The binder covers a largely helical surface of a DNA-binding domain-containing protein from Rhodocyclales, where phenylalanines, leucines and loop prolines lie among several acidic side chains. The binder is a 73-residue miniprotein that meets this surface mainly with its second and third helices. All structures and outcomes here are computed, so any effect on binding, however believable, is a prediction that has not been measured.

Target sequence: MHAAFAEALLSPESDHPPGLRTWNGSDPGPRFAVYRNNLVVSLVDALADTYPVVQEMVGVEFFRAMAREFVRLQPPSSPVLAHYGAGFAEFIAAFPPAASLPYLPDLARLEMMRVEVYHAADDAPAMRVLHSRHAVASLWSAHQVDDVDAALAQVDPAVAEIALVLRNGLDVLVMRIGEVP

Starting binder: MSRRLSEEDQRRYLKRLFEIFKDADEELKPVQYFFVYVLIRQLINKDVSEEDVEEILREIRRNLRRIEILLKR

Computed backbone of the complex, before any changes:
Amino acid sequence: MHAAFAEALLSPESDHPPGLRTWNGSDPGPRFAVYRNNLVVSLVDALADTYPVVQEMVGVEFFRAMAREFVRLQPPSSPVLAHYGAGFAEFIAAFPPAASLPYLPDLARLEMMRVEVYHAADDAPAMRVLHSRHAVASLWSAHQVDDVDAALAQVDPAVAEIALVLRNGLDVLVMRIGEVP
Amino acid sequence: MSRRLSEEDQRRYLKRLFEIFKDADEELKPVQYFFVYVLIRQLINKDVSEEDVEEILREIRRNLRRIEILLKR
Repeated sequence: MHAAFAEALLSPESDHPPGLRTWNGSDPGPRFAVYRNNLVVSLVDALADTYPVVQEMVGVEFFRAMAREFVRLQPPSSPVLAHYGAGFAEFIAAFPPAASLPYLPDLARLEMMRVEVYHAADDAPAMRVLHSRHAVASLWSAHQVDDVDAALAQVDPAVAEIALVLRNGLDVLVMRIGEVP
Repeated sequence: MSRRLSEEDQRRYLKRLFEIFKDADEELKPVQYFFVYVLIRQLINKDVSEEDVEEILREIRRNLRRIEILLKR
């Protein structure tokens, strides 16, 4: 399935591909809408799998509504969905409802780096470094403990951080390796 | 099929959402308006129960609290 077909499935202006008719004369729109809904749900779920901490920061319902808007604007260009959402950080940065959460785009970048490092080929570098104006390594780590509220209370999101994302064996580690003044 | 929440129940839940917002930081208005949009979509959904809406409101309250924690210096 190519990008043009995926885009047609996601277009709010189109109820079916041009020229499509059922052989019995029925309007194909309802069946096309069923396919579109299943694809959108699958893509939103893929984003939630990639960005679990971003989801926790804003909540499931906010995240799913935000992700549906991203899916509408950036349909998949490949049948390989492991890296779908590479543009999600830039989308969040331009998403007006999230304007009060300036740390959110880099938190998304950090989580995509975890995916990239996890899938890195054995002979390729299995690490990434993120220089952020925000405390995104600390924010991410705060969500890895039992009492997230207490951990978040100790984080100043305006503190710039250098985050290392590293594959070590079967694990992907996120470590703060410095502060940028 | 599934039964939609009554208009009276819909208004009641929206009023509860605005009570959650009344003490919230003014800087969070974009987030609040998006939560209004999210709640309205759920309230008109035939497959959403009162229990589902109650859970959604609890999560909104929790998420706003976490966001407000991060607004402190």

Every swap is made in the binder, and each variant is compared with the working design, meaning the best so far.

Phenylalanine 34 to leucine, with asparagine 63 to glutamine, is inferior by the score. The binder's Phe34 had rested against target Phe62, Ala65, Phe95 and Pro97, and its Asn63 against target Val58. The variant cannot be placed reliably on the target. Leucine may fill the aromatic patch less well, or the longer glutamine may not fit. Neither swap is kept.

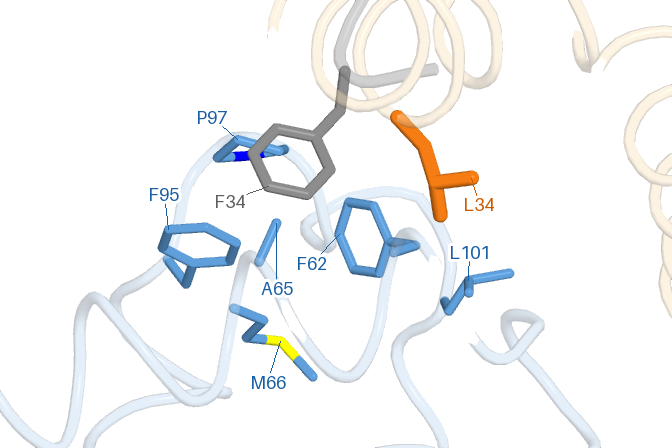
Phenylalanine 34 to leucine near target Phe62, Ala65, Phe95 and Pro97, with the old side chain gray, the new one orange and target residues blue. Here and below, any dashes link polar atoms that lie close in one sampled model; the text follows the consensus of the predictions, so the two can differ.

Phenylalanine 35 to tyrosine and arginine 73 to lysine give a variant that is far superior by the score. Tyrosine keeps the ring contact with target Phe62 and adds a hydrogen bond to the backbone of target Val58. Arginine had no lasting partner, whereas lysine bonds to the backbone of target Ala153 and lies along Val155, Asp156 and Pro157. Both may contribute, and both enter the working design.

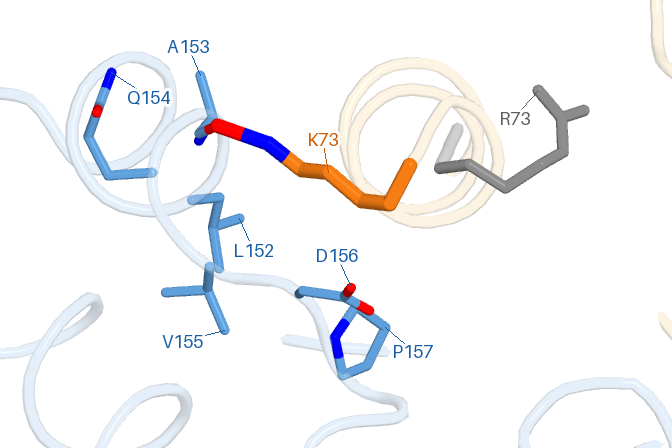
Arginine 73 to lysine beside target Ala153, Val155, Asp156 and Pro157.

The next variant combines valine 31 to glutamate, glutamate 59 to aspartate and isoleucine 67 to valine, and by the score it is far inferior. The binder's Val31 and Ile67 both touched target Leu101, Val31 also shared a backbone hydrogen bond with target Pro97, and Glu59 touched target Val60. No dependable complex emerges, plausibly because Leu101 now faces a charge and a smaller side chain. All three swaps are dropped.

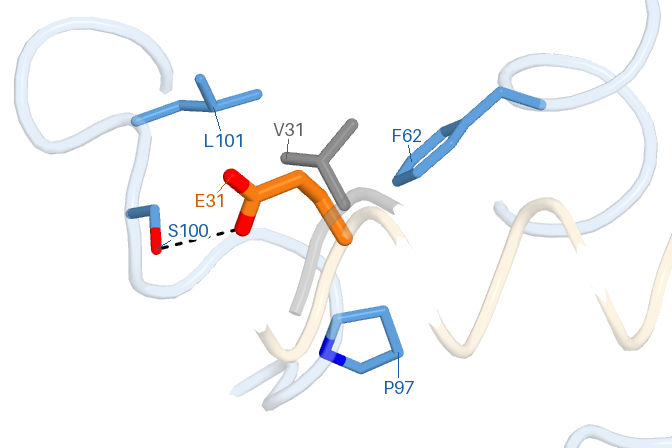
Valine 31 to glutamate near target Phe62, Pro97, Ser100 and Leu101.

Lysine 46 to glutamate, paired with asparagine 63 to serine, is superior by the score. Position 46 makes no stable target contact in either form. Serine stays against target Val58 and trades asparagine's hydrogen bond to the backbone of target Glu56 for one to Gly59, while the binder's Leu70 picks up target Met57. A small polar group seems to suit this close approach, though the distant charge change could also matter. Both swaps carry forward.

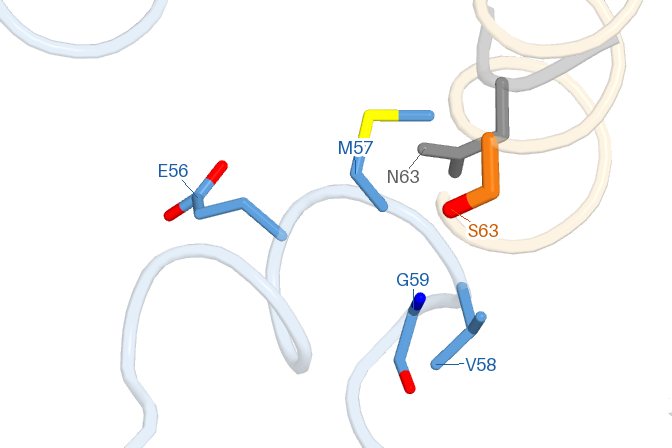
Asparagine 63 to serine beside target Glu56, Met57, Val58 and Gly59.

With glutamate 59 to aspartate and leucine 71 to glutamate, the variant is about level by the score. Aspartate reproduces glutamate's contacts with target Gly59 and Val60, including the hydrogen bond to the Val60 backbone, and position 71 stays off the interface. Elsewhere, contacts appear at target His2 and Phe5, while the binder's Pro30 and Val31 let go of the target. The working design is unchanged.

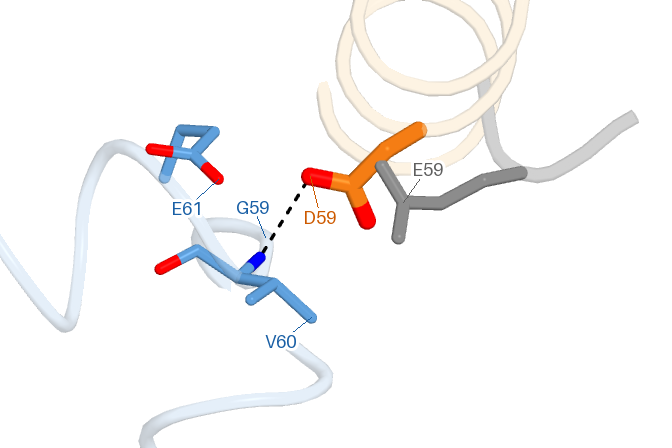
Glutamate 59 to aspartate beside target Gly59, Val60 and Glu61.

Isoleucine 56 to arginine, together with serine 63 to asparagine, proves far inferior by the score and is discarded. Isoleucine had leaned on target Glu61 and serine on target Val58 and Gly59, but the variant has no trustworthy placement. Since earlier designs tolerated asparagine, arginine is the likelier cause, even though its charge looks well matched to Glu61.

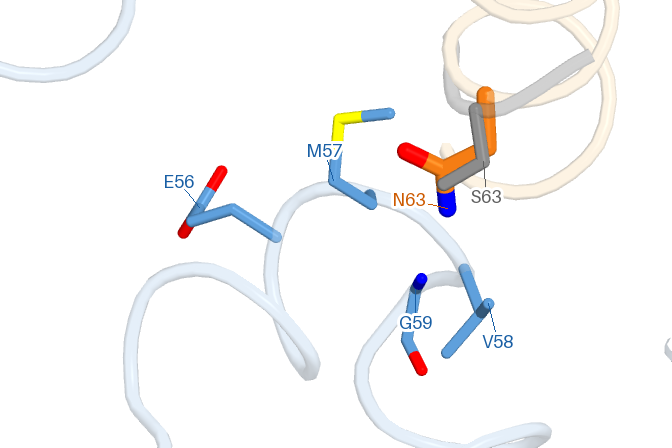
Serine 63 to asparagine beside target Glu56, Met57, Val58 and Gly59.

By the score, glutamate 59 to serine with isoleucine 69 to leucine is inferior. Serine only grazes target Gly59 and Val60, losing the hydrogen bond. Isoleucine had touched target Asp149, Leu152 and Ala153, but leucine, branching farther from the backbone, keeps only Asp149. The binder's Gln42 also loses its bond to target Glu61, and its Lys73 leaves target Pro157. These scattered losses probably add up, and neither swap is retained.

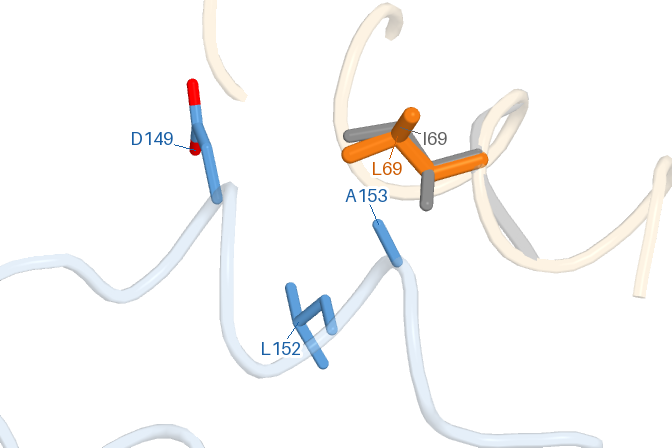
Isoleucine 69 to leucine near target Asp149, Leu152 and Ala153.

Tyrosine 35 to alanine plus glutamate 59 to alanine is far inferior by the score. The swaps remove the ring that met target Phe62 and the groups that bonded to the backbone of target Val58 and Val60. Methyl groups can do none of this, which may be why no convincing complex is found. The working design stands.

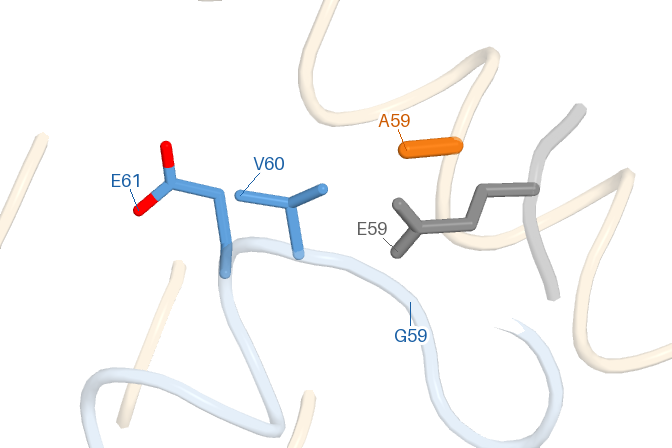
Glutamate 59 to alanine beside target Gly59, Val60 and Glu61.

Tyrosine 35 to tryptophan, isoleucine 44 to glutamate and lysine 73 to asparagine make a variant that is superior by the score. Tryptophan, also an aromatic hydrogen-bond donor, preserves the contacts with target Phe62 and Val58. Position 44 has no persistent target partner before or after. Asparagine gives up lysine's reach to target Asp156 and Pro157 but extends the backbone bonding from Ala153 to Leu152 and Val155. The binder's Ser63 also gains a bond to the backbone of target Met57. The credit cannot be divided, and all three are adopted.

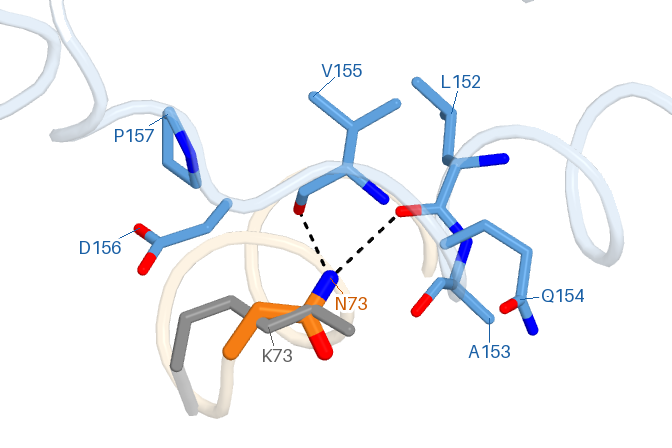
Lysine 73 to asparagine beside target Leu152, Ala153 and Val155.

Leucine 28 to isoleucine with serine 63 to aspartate comes out far inferior by the score, so both are set aside. Leucine only brushed target Ser100, whereas serine bonded to the backbone of target Met57 and Gly59. The variant's position on the target is uncertain. Aspartate is the stronger suspect, since it cannot donate hydrogen bonds and brings a negative charge near target Glu56.

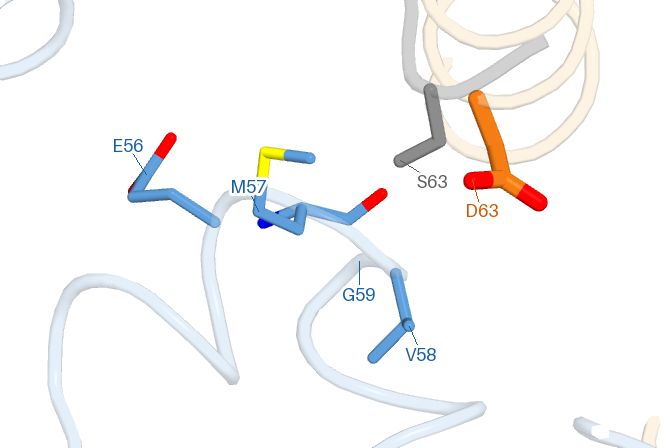
Serine 63 to aspartate beside target Glu56, Met57, Val58 and Gly59.

Tryptophan 35 to phenylalanine, arginine 66 to proline and leucine 70 to alanine are together far inferior by the score. Phenylalanine cannot make tryptophan's bond to target Val58. Arginine had formed salt bridges with target Glu56 and Asp149, and proline both removes the charge and tends to break helices. Leucine had nestled among target Met57, Tyr103, Leu139, Leu152, Val155 and Pro157, a space alanine is unlikely to fill. No reliable complex results, and nothing is kept.

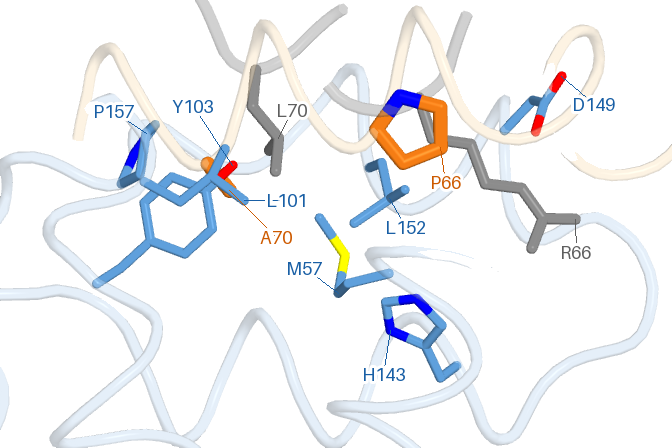
Leucine 70 to alanine and arginine 66 to proline, overlaid on the earlier design's pose, near target Met57, Tyr103, Asp149 and Leu152.

The score rates phenylalanine 34 to isoleucine with serine 63 to phenylalanine far inferior. Isoleucine still touches target Phe62, Phe95 and Pro97 but misses Ala65. The new phenylalanine meets target Val58 and Leu101 at the cost of serine's hydrogen bonds. The binder's Gln42 and Ile56 lose target Glu61, and its Glu59, despite a new backbone bond there, comes close to that like charge. The bulky ring may be shifting the binder, and the pair is rejected.

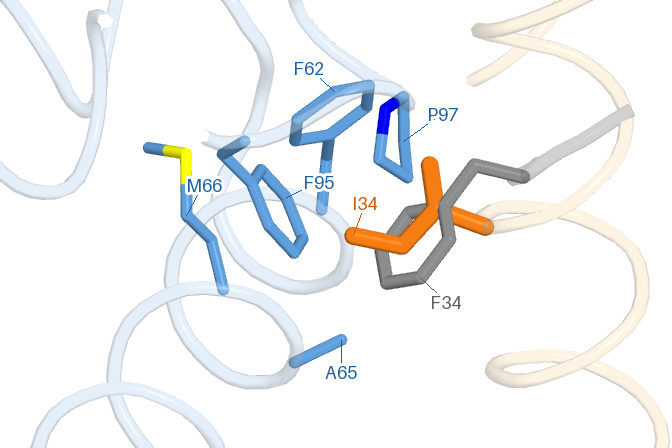
Phenylalanine 34 to isoleucine near target Phe62, Ala65, Phe95 and Pro97.

Tyrosine 33 to glutamate with glutamate 59 to aspartate is superior by the score, and both join the working design. Neither residue at 33 holds a contact with the target. Aspartate keeps the bond to the backbone of target Val60 and sits against Gly59. The binder's Arg62 gains a bond to the backbone of target Glu56, while its Ser63 loses the one to Met57. These small shifts do not clearly explain the gain, and the same aspartate appeared earlier in a level variant.

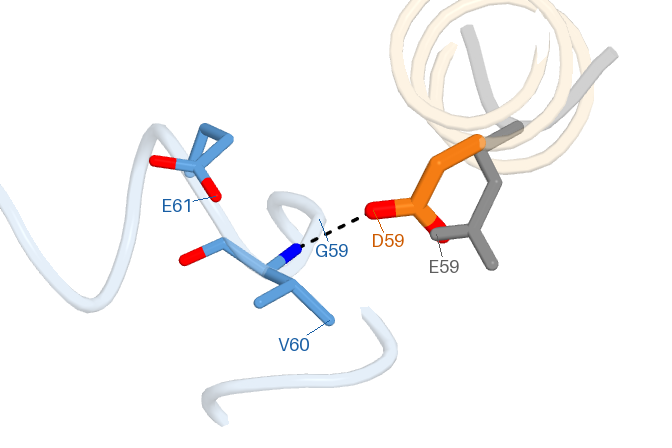
Glutamate 59 to aspartate near target Gly59, Val60 and Glu61.

Aspartate 59 to phenylalanine and leucine 70 to proline yield a variant far inferior by the score. The first swap removes the carboxylate that bonded to target Val60. The second withdraws leucine from the pocket around target Tyr103 and Leu139, and may distort the binder's third helix. Either could explain the lack of a credible complex, and neither is carried on.

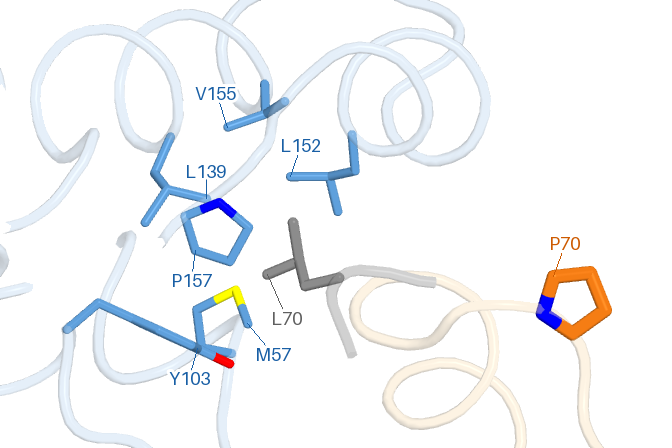
Leucine 70 to proline, superimposed on the earlier design's pose, among target Met57, Tyr103, Leu139, Leu152 and Pro157.

Phenylalanine 34 to isoleucine, now with aspartate 59 to tyrosine, is far inferior by the score and is also dropped. The variant gives up the ring between target Phe62 and Phe95 and the short acid beside target Gly59 and Val60, and it finds no well-defined placement. An aromatic seems better suited to position 34 than to 59, though the two effects are not separated.

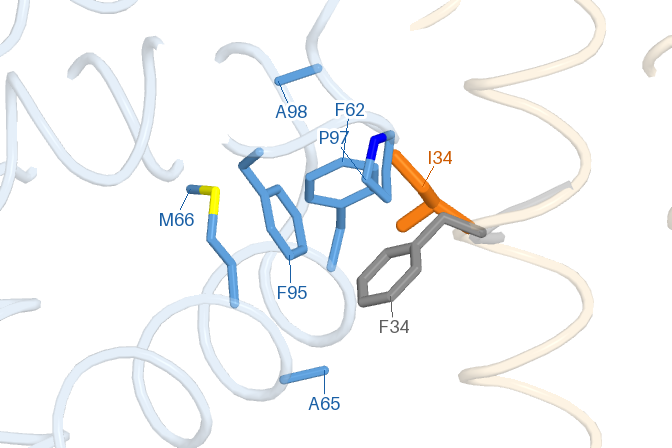
Phenylalanine 34 to isoleucine, laid over the earlier design's pose, near target Phe62, Ala65, Phe95 and Pro97.

The best design overall carries Glu33, Trp35, Glu44, Glu46, Asp59, Ser63 and Asn73 as its changes. By the score it is far superior to the start, and its interface is predicted with confidence.

Final binder: MSRRLSEEDQRRYLKRLFEIFKDADEELKPVQEFWVYVLIRQLENEDVSEEDVEEILRDIRRSLRRIEILLKN

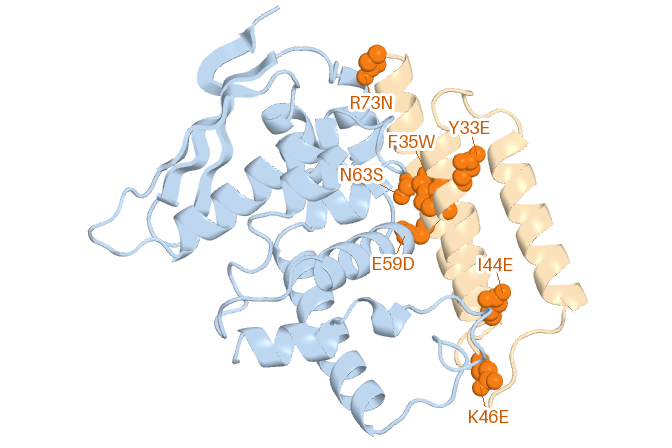
The whole final complex, with the target pale blue, the binder pale orange and side chains that differ from the start as orange spheres.

No swap was tested alone, but the predictions favor a binder that covers this target's hydrophobic patches and bonds to its exposed backbone. On the binder's second helix, they favor phenylalanine at 34 against target Phe62 and Phe95, and tryptophan or tyrosine at 35 to reach the Val58 backbone. They retain the binder's Val31 and Ile67 on target Leu101, Gln42 and Ile56 on target Glu61, Ile69 on target Leu152 and Ala153, and Leu70 in the pocket at target Tyr103 and Leu139.

Among the binder's polar positions, the predictions favor an acid at 59 for the target's Val60 backbone, a small serine at 63, arginines at 65 and 66 facing target Asp149 and, for 66, Glu56, and asparagine or lysine at 73 for the backbone around target Ala153. Glutamates are tolerated away from the interface. The changes to avoid, judging by the combinations that fared poorly, are smaller side chains at the hydrophobic anchors, charges at 31, 56 or 63, bulky rings at 59 or 63, and proline in the third helix.